A tryptophan set in a loop, between two glycines and next to a second tryptophan, is the landmark of this site. The target is a Rhodospirillales protein annotated as a cell wall hydrolase involved in spore germination, possibly just one domain of it.

Target sequence: MLVRLIGFGILAYGVYMLTSQQARTAIISSYDTMPEPDADVDVVARTIWGEARGEGVTGMTAVANVIANRVAHPGWWGRGWRGVCLAPYQFSAWNANDPNLVKLSTVTTADPSFAAAVEIAAGAVYGTLADVTGGATHYHTLNIHPAWADELTQTARIGSHVFYA

Starting minibinder, 81 residues: QLTYEEHEKKFNEAVEDEEVYEDFMEAMADLEEKYGGIPEDPEEAKKALRKVLKKFYEKHDIEQDEEYFDKKGGLDPFLTQ

Folding the sequences together gives this model.
Amino acid sequence: MLVRLIGFGILAYGVYMLTSQQARTAIISSYDTMPEPDADVDVVARTIWGEARGEGVTGMTAVANVIANRVAHPGWWGRGWRGVCLAPYQFSAWNANDPNLVKLSTVTTADPSFAAAVEIAAGAVYGTLADVTGGATHYHTLNIHPAWADELTQTARIGSHVFYA
Amino acid sequence: QLTYEEHEKKFNEAVEDEEVYEDFMEAMADLEEKYGGIPEDPEEAKKALRKVLKKFYEKHDIEQDEEYFDKKGGLDPFLTQ
């Protein structure tokens, strides 16, 4: 049955979207069966990997700092590690139409950059990760200018991202 | 006129209420279902956000400074991509 859904590529886009959503659902559902710290580390790792793997350890660390700062100051951006990471539209790597969603949902520590993301995420969750963003709770890419950027304090620029507190 | 920080603080106080928080998260999640995400065009993004948040604001008697959001281009403070 599953092989027929995959094997015909009848709508390669449709199969991709179904597979993406199934993989995302499986990962998120698995968090209910893990010890809470393990689930928290995993969701943070996938979030920072999806957002910043192309910017290396420094970029992923900065995103993890924003997540940790939001967890410490709950609000409209979510509560707790899973709530912050999975808050709608806060981290685009989780969006249903994001082209990286299958990779995000299926990557393992066999990938060196994801292994690094797991170590960084553990540092954030256990409170040992140094904050290189100056306490930032907001960031954007250099190619956009969100309305809030005019009124918040820029605290760092790391790679292609600008950070604000 | 309130600053972004003042708007954000007032909103964060409102979502301390669990029902307000859950309704907000549901409204933002509906944006994916209704629009396939946040439109890149600023005017379309503003329109989409207003539609999905309208019932939420009405239910919880939350005032929005529409003049503030109109001036800032309609990508409201809840988007940090």

All structures and binding outcomes here come from computation, not experiment. Every swap is in the binder, and each mutant is compared with the parent, the best design up to that point.

## Mutant 1

Gln64Lys changes a loop residue with no steady target contact. With this swap, the binder likely ranks alongside the parent. The lysine finds no partner either, which may be why the added charge matters little.

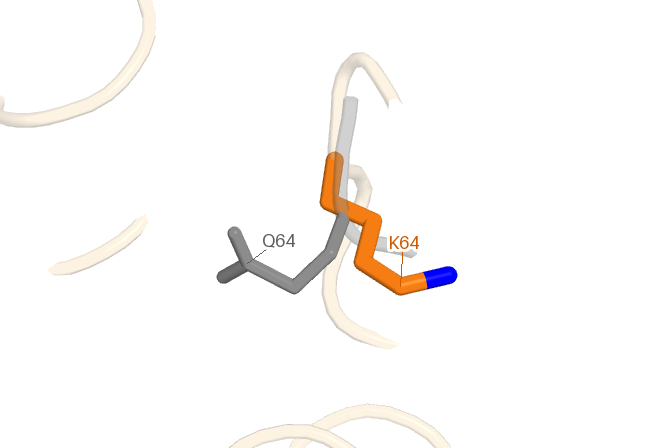
Gln64Lys, with no target residue near enough to draw; close-ups show old side chains in gray, new ones in orange and target residues in blue. In every panel, a dashed line is a polar contact in that particular model; the text counts only contacts that most of the models share.

## Mutant 2

Asp17Asn/Glu18Leu/Glu32Met/Phe78Asn removes three acids and an aromatic ring. Asp17 grazes target Arg79, and Glu18 forms a salt bridge with it. Glu32 hydrogen-bonds to target Tyr89 and Ala96, while Phe78 rests on target Trp76.

Together the swaps are predicted to hinder binding severely, and no reliable pose emerges. Losing the salt bridge is a plausible cause, but the four effects cannot be separated.

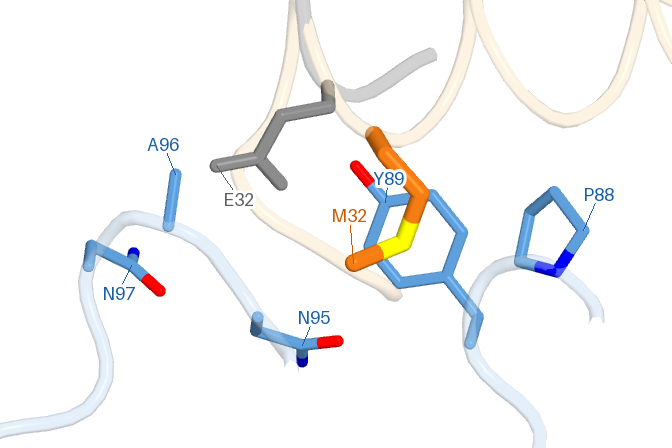
Glu32Met, overlaid on the parent's pose, near target Pro88, Tyr89 and Ala96.

## Mutant 3

In Met25Phe/Met28Phe/Leu79Arg/Gln81Asn, the old methionines lie against target Ala87 and Pro88. The backbone of Leu79 hydrogen-bonds to target Trp148, and Gln81 only brushes the surface around target Tyr139.

Following these swaps, the binder is expected to bind far more weakly, and its placement is uncertain. Rigid rings may fit poorly where flexible methionines sat, though either of the other swaps could be responsible.

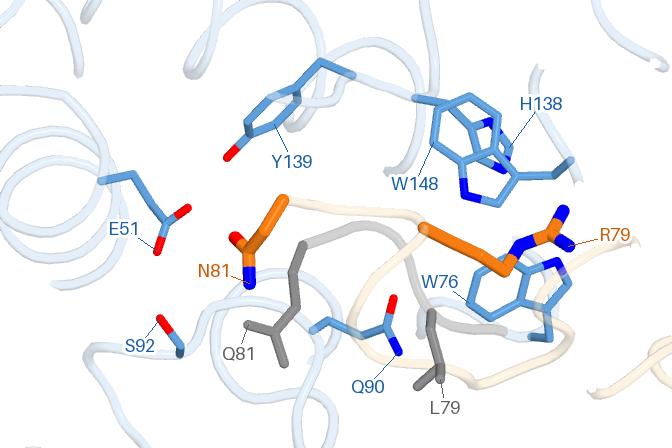
Gln81Asn and Leu79Arg near target Glu51, Gln90, Tyr139 and Trp148.

## Mutant 4

Tyr21Glu/Glu32Ile/Gly37Ile/Thr80His alters Glu32 again, along with Gly37, which skims target Tyr89. Tyr21 lies on target Gly78 and Arg79. Thr80 hydrogen-bonds to target Arg70 and Gln90 amid Trp76, His138 and Trp148.

Compared with the parent, this set produces much looser predicted binding, with no trustworthy pose. Histidine may be too big for the threonine's niche, but several other contacts are disturbed at once.

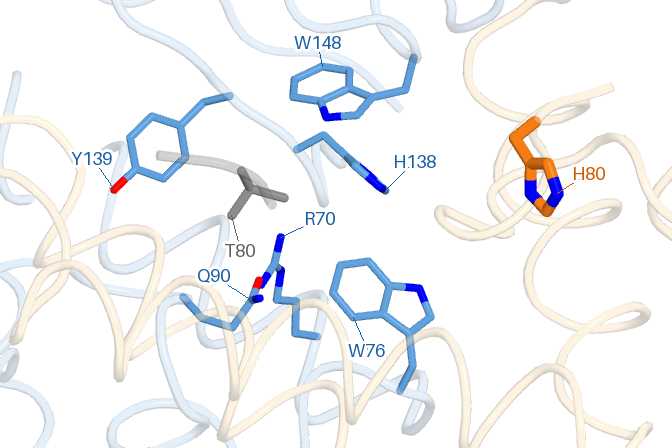
Thr80His, overlaid on the parent's pose, among target Arg70, Trp76, Gln90 and Trp148.

## Mutant 5

Glu8His/Glu32Phe/Ile38Met/Thr80Ile revisits Glu32 and Thr80. It also replaces Glu8, which hydrogen-bonds to target Trp76 and His138, and Ile38, which leans on target Tyr89.

The modelled complex shows greatly impaired binding and no dependable arrangement. Isoleucine keeps threonine's branching but lacks its hydroxyl, so lost hydrogen bonds are one possible cause among several.

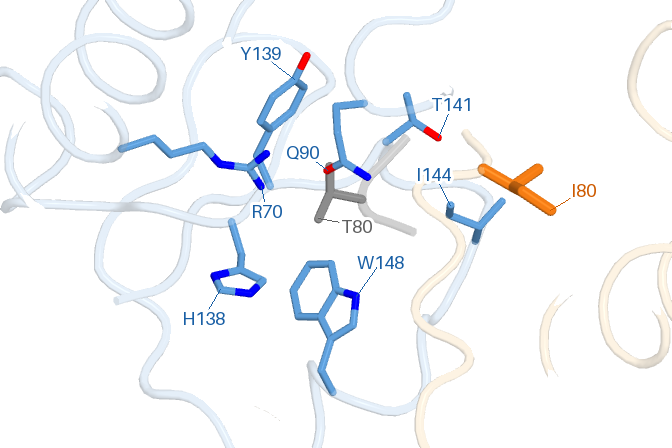
Thr80Ile, overlaid on the parent's pose, among target Arg70, Gln90, His138 and Trp148.

## Mutant 6

Ala29Phe enlarges a second-helix residue that hardly reaches target Pro88. Predicted binding resembles that of the parent. The ring now sits on Pro88, but binder Met25 and Glu32 lose contacts, perhaps cancelling the gain.

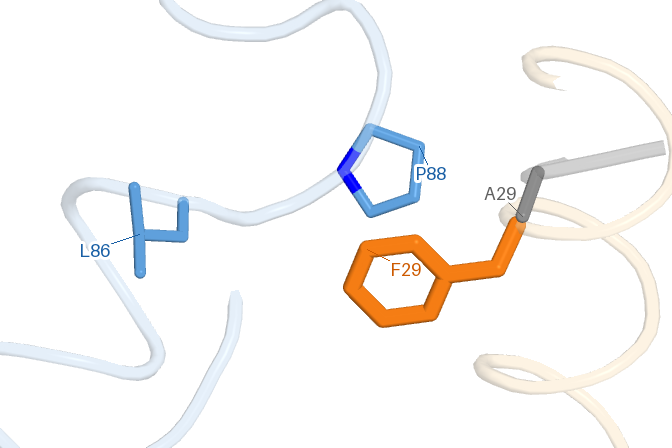
Ala29Phe beside target Leu86 and Pro88.

## Mutant 7

Phe11Leu changes a first-helix residue that presses against target Trp76. With this swap, the binder likely ranks above the parent, and the mutant takes its place.

Leucine still contacts Trp76. Binder Phe24 and Phe78 also meet that tryptophan in the starting design, so a smaller hydrophobic side chain may fit the shared space more comfortably.

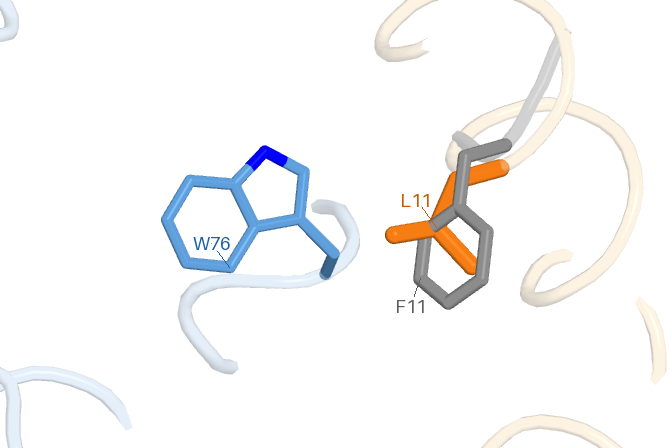
Phe11Leu against target Trp76.

## Mutant 8

Glu18Met replaces the second-helix acid that pairs with target Arg79. For this binder, the swap is predicted to hinder binding drastically, leaving no credible pose.

Methionine has similar reach but no charge, which suggests that the salt bridge is important. The same loss could account for mutant 2, which has leucine here.

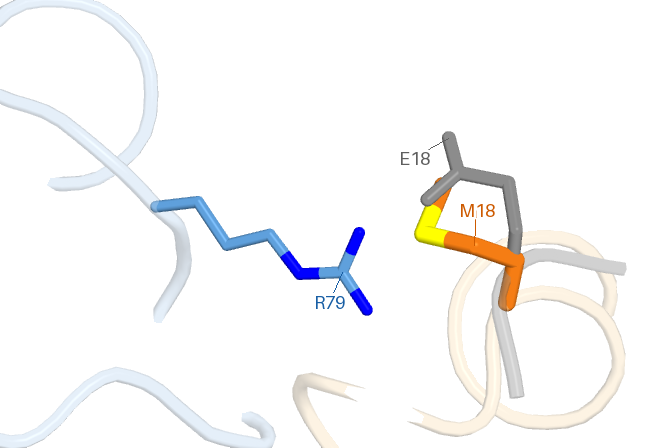
Glu18Met, overlaid on the parent's pose, beside target Arg79.

## Mutant 9

In Glu5Lys/Glu32Asp/Ile38Leu/Pro77Asp, the outgoing Glu5 touches target Leu152. Glu32 now lies on target Pro88 and Tyr89, Ile38 also meets Tyr89, and Pro77 grazes target Trp76 and Trp148. Following these swaps, the binder is predicted to bind more strongly, and all four are carried forward.

Asp32 forms a salt bridge with target Arg24 while staying against Tyr89. The backbones of Lys5 and Leu38 hydrogen-bond to target Glu51's distant counterpart Glu151 and to Asn97, respectively, while Asp77 remains peripheral. Binder Thr80 gains a hydrogen bond to target Trp148. The new charge pair is an appealing explanation, but no mutant isolates it.

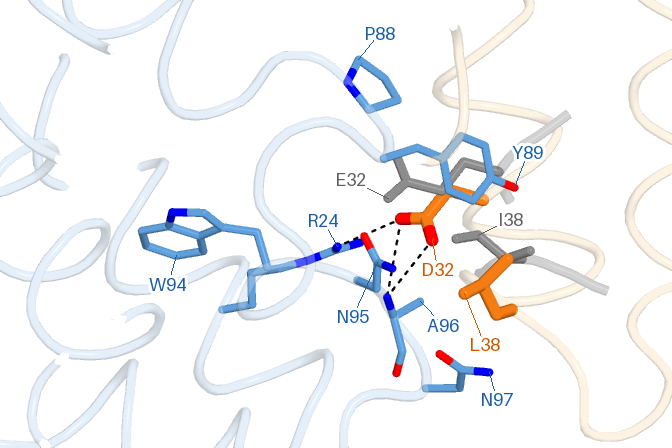
Glu32Asp and Ile38Leu near target Arg24, Tyr89, Ala96 and Asn97.

## Mutant 10

Phe56Leu trims a third-helix residue that has no lasting target contact. Compared with the parent, it produces roughly equivalent predicted binding. Leucine also stays off the interface, and the parent is retained.

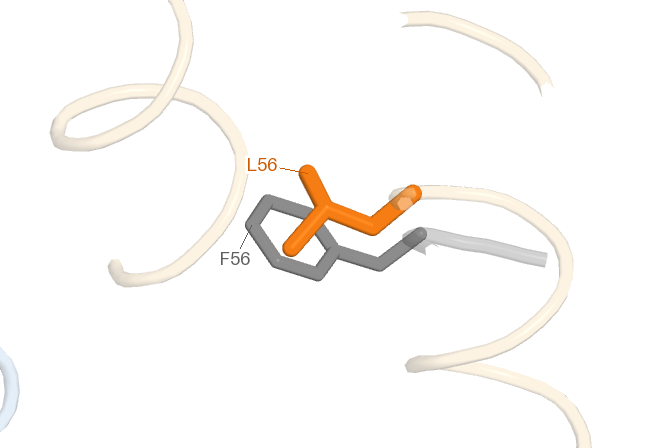
Phe56Leu, with no target residue close enough to show.

## Mutant 11

Thr3His/Glu16Asp/Asp32Val/Gly73Val replaces the partner of target Arg24. The other three positions only brush the target: Thr3 at Glu151, Glu16 at Arg79 and Gly73 at Ala147.

The modelled complex shows sharply impaired binding and has no well-defined pose. Valine cannot form the salt bridge, although replacing a loop glycine might also strain the binder. Every hydrophobic swap at position 32 has fared badly, but always alongside other changes.

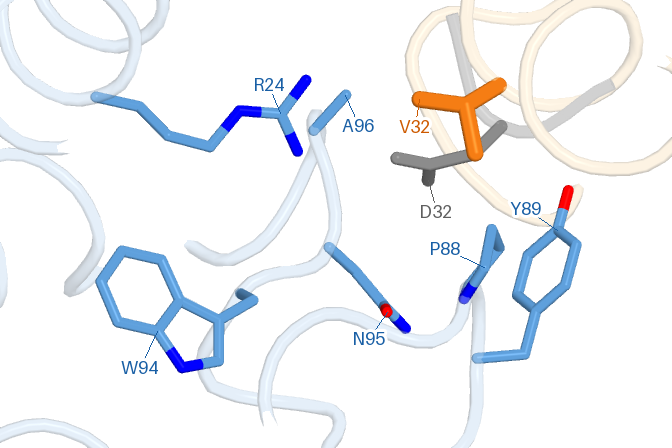
Asp32Val, overlaid on the parent's pose, near target Arg24, Tyr89 and Ala96.

## Mutant 12

Tyr21Ser/Leu31Ala shrinks two second-helix residues. Tyr21 covers target Gly78 and Arg79 and hydrogen-bonds to the latter's backbone, while Leu31 rests on target Tyr89. Predicted binding trails that of the parent.

Ser21 makes no steady contact, and Ala31 keeps only a backbone hydrogen bond to Tyr89. Both side chains are probably too short to cover the surface, and either could explain the drop.

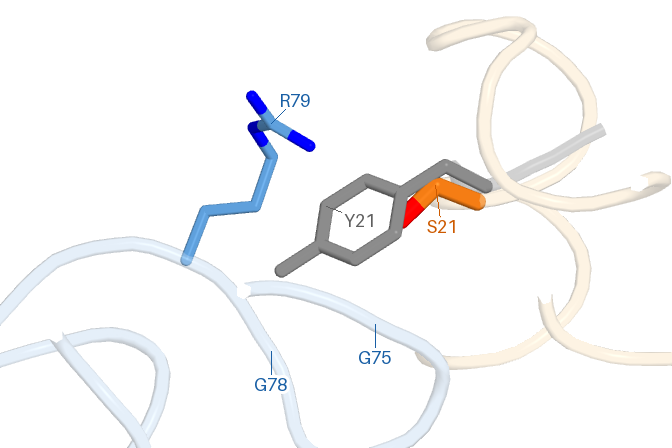
Tyr21Ser near target Gly75, Gly78 and Arg79.

## Mutant 13

Leu2Met/Asp41Glu changes two loop residues, neither in steady contact with the target. With these swaps, the binder likely ranks above the parent, so both are kept.

The new residues also stay clear of the target, and binder Lys5 loses its contact with target Leu152. The contacts do not explain the gain.

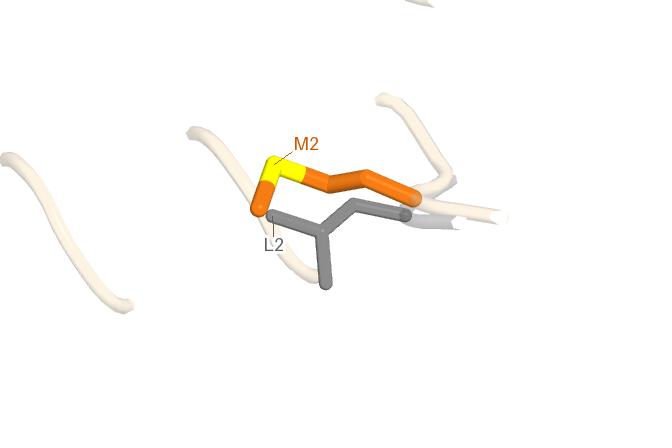
Leu2Met, with no target residue within drawing range.

## Mutant 14

Leu11Phe/Gln64Lys replaces the leucine on target Trp76 and the non-contacting loop glutamine. For this binder, the pair is predicted to hinder binding greatly.

Phe11 still meets Trp76, but binder Met28, Leu38 and Gln81 lose contacts with target Tyr89, Asn97 and Glu51, respectively. Lys64 has no steady partner. The larger ring may shift how the binder sits.

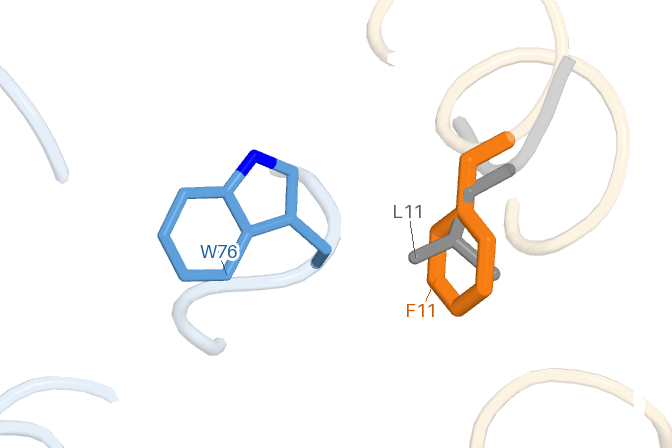
Leu11Phe next to target Trp76.

## Mutant 15

Leu11Phe/Phe56Leu combines the same swap at target Trp76 with one away from the interface. Following these swaps, the binder is expected to bind more weakly.

Phe11 contacts Trp76, while binder Leu38 again loses its bond to target Asn97, and Thr80 leaves target Pro146. Since Phe56Leu was about neutral earlier, Phe11 is the likelier cause.

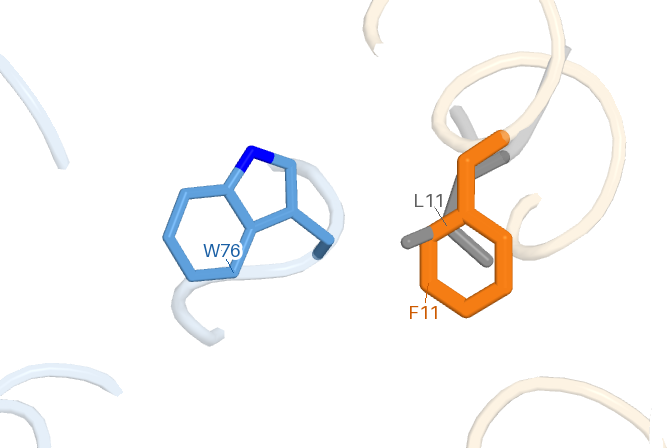
Leu11Phe at target Trp76, in the mutant that also carries Phe56Leu.

## Mutant 16

Leu11Phe alone changes just the side chain lying against target Trp76. Compared with the parent, it produces looser predicted binding.

Phenylalanine keeps that contact, and binder Glu8 gains one with Trp76, but binder Gln81 loses hydrogen bonds to target Glu51 and Arg70. This mirrors mutant 7 and supports a size preference at position 11. Why the drop is larger with Gln64Lys remains unclear.

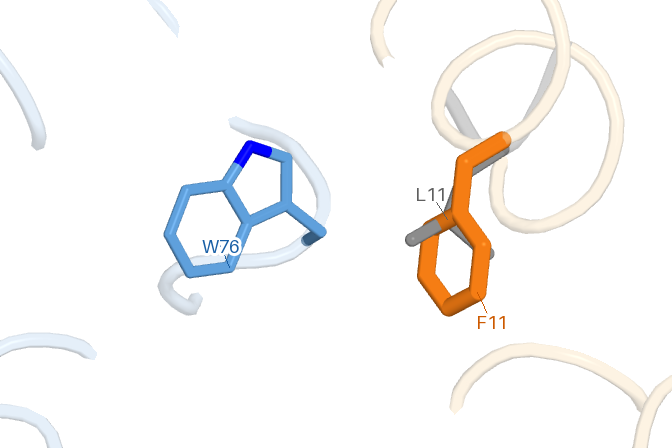
The single swap Leu11Phe against target Trp76.

## Mutant 17

His7Asn alters a first-helix residue without a stable target contact. The modelled complex shows essentially unchanged binding. Asparagine makes no steady contact either, and the parent stands.

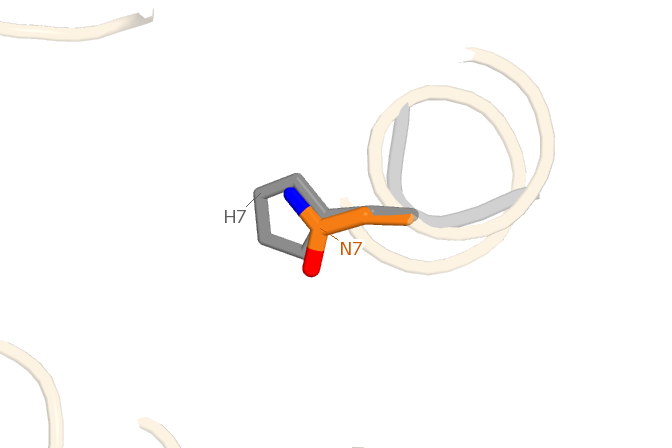
His7Asn, with no target residue near enough to appear.

## What the target wants

The best design is mutant 13, which carries Leu2Met/Glu5Lys/Phe11Leu/Glu32Asp/Ile38Leu/Asp41Glu/Pro77Asp. Its predicted binding is far better than the starting design's, and its interface is modelled with confidence.

Final sequence: QMTYKEHEKKLNEAVEDEEVYEDFMEAMADLDEKYGGLPEEPEEAKKALRKVLKKFYEKHDIEQDEEYFDKKGGLDDFLTQ

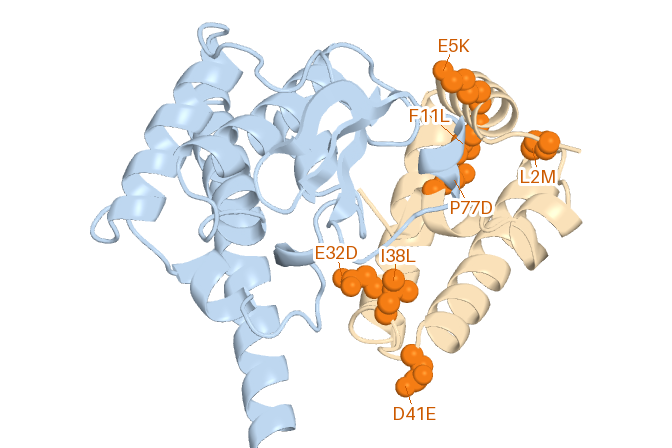
The final complex, with the target in pale blue, the binder in pale orange and side chains that differ from the start as orange spheres.

The predictions favor a hydrophobic surround for target Trp76, supplied by binder Leu11, Phe24 and Phe78, with leucine preferred to phenylalanine at 11. They also favor an acid at binder position 18, facing target Arg79. These two preferences have the firmest support, because each rests on a single swap.

Combined swaps suggest keeping binder Asp32 opposite target Arg24, an aromatic Tyr21 over target Gly78 and Arg79, and a small, polar Thr80 beside target Trp148. Flexible or medium-sized hydrophobic residues at binder positions 25, 28, 31 and 38 cover target Ala87, Pro88 and Tyr89. At the binder's ends, Tyr4 bonds to target His138 and Gln81 to target Glu51, though neither is tested alone.

The predictions argue against removing the charge at 18, restoring the ring at 11 or shrinking 21 and 31 together. More tentatively, they disfavor hydrophobic residues at 32 and bulkier ones at 80.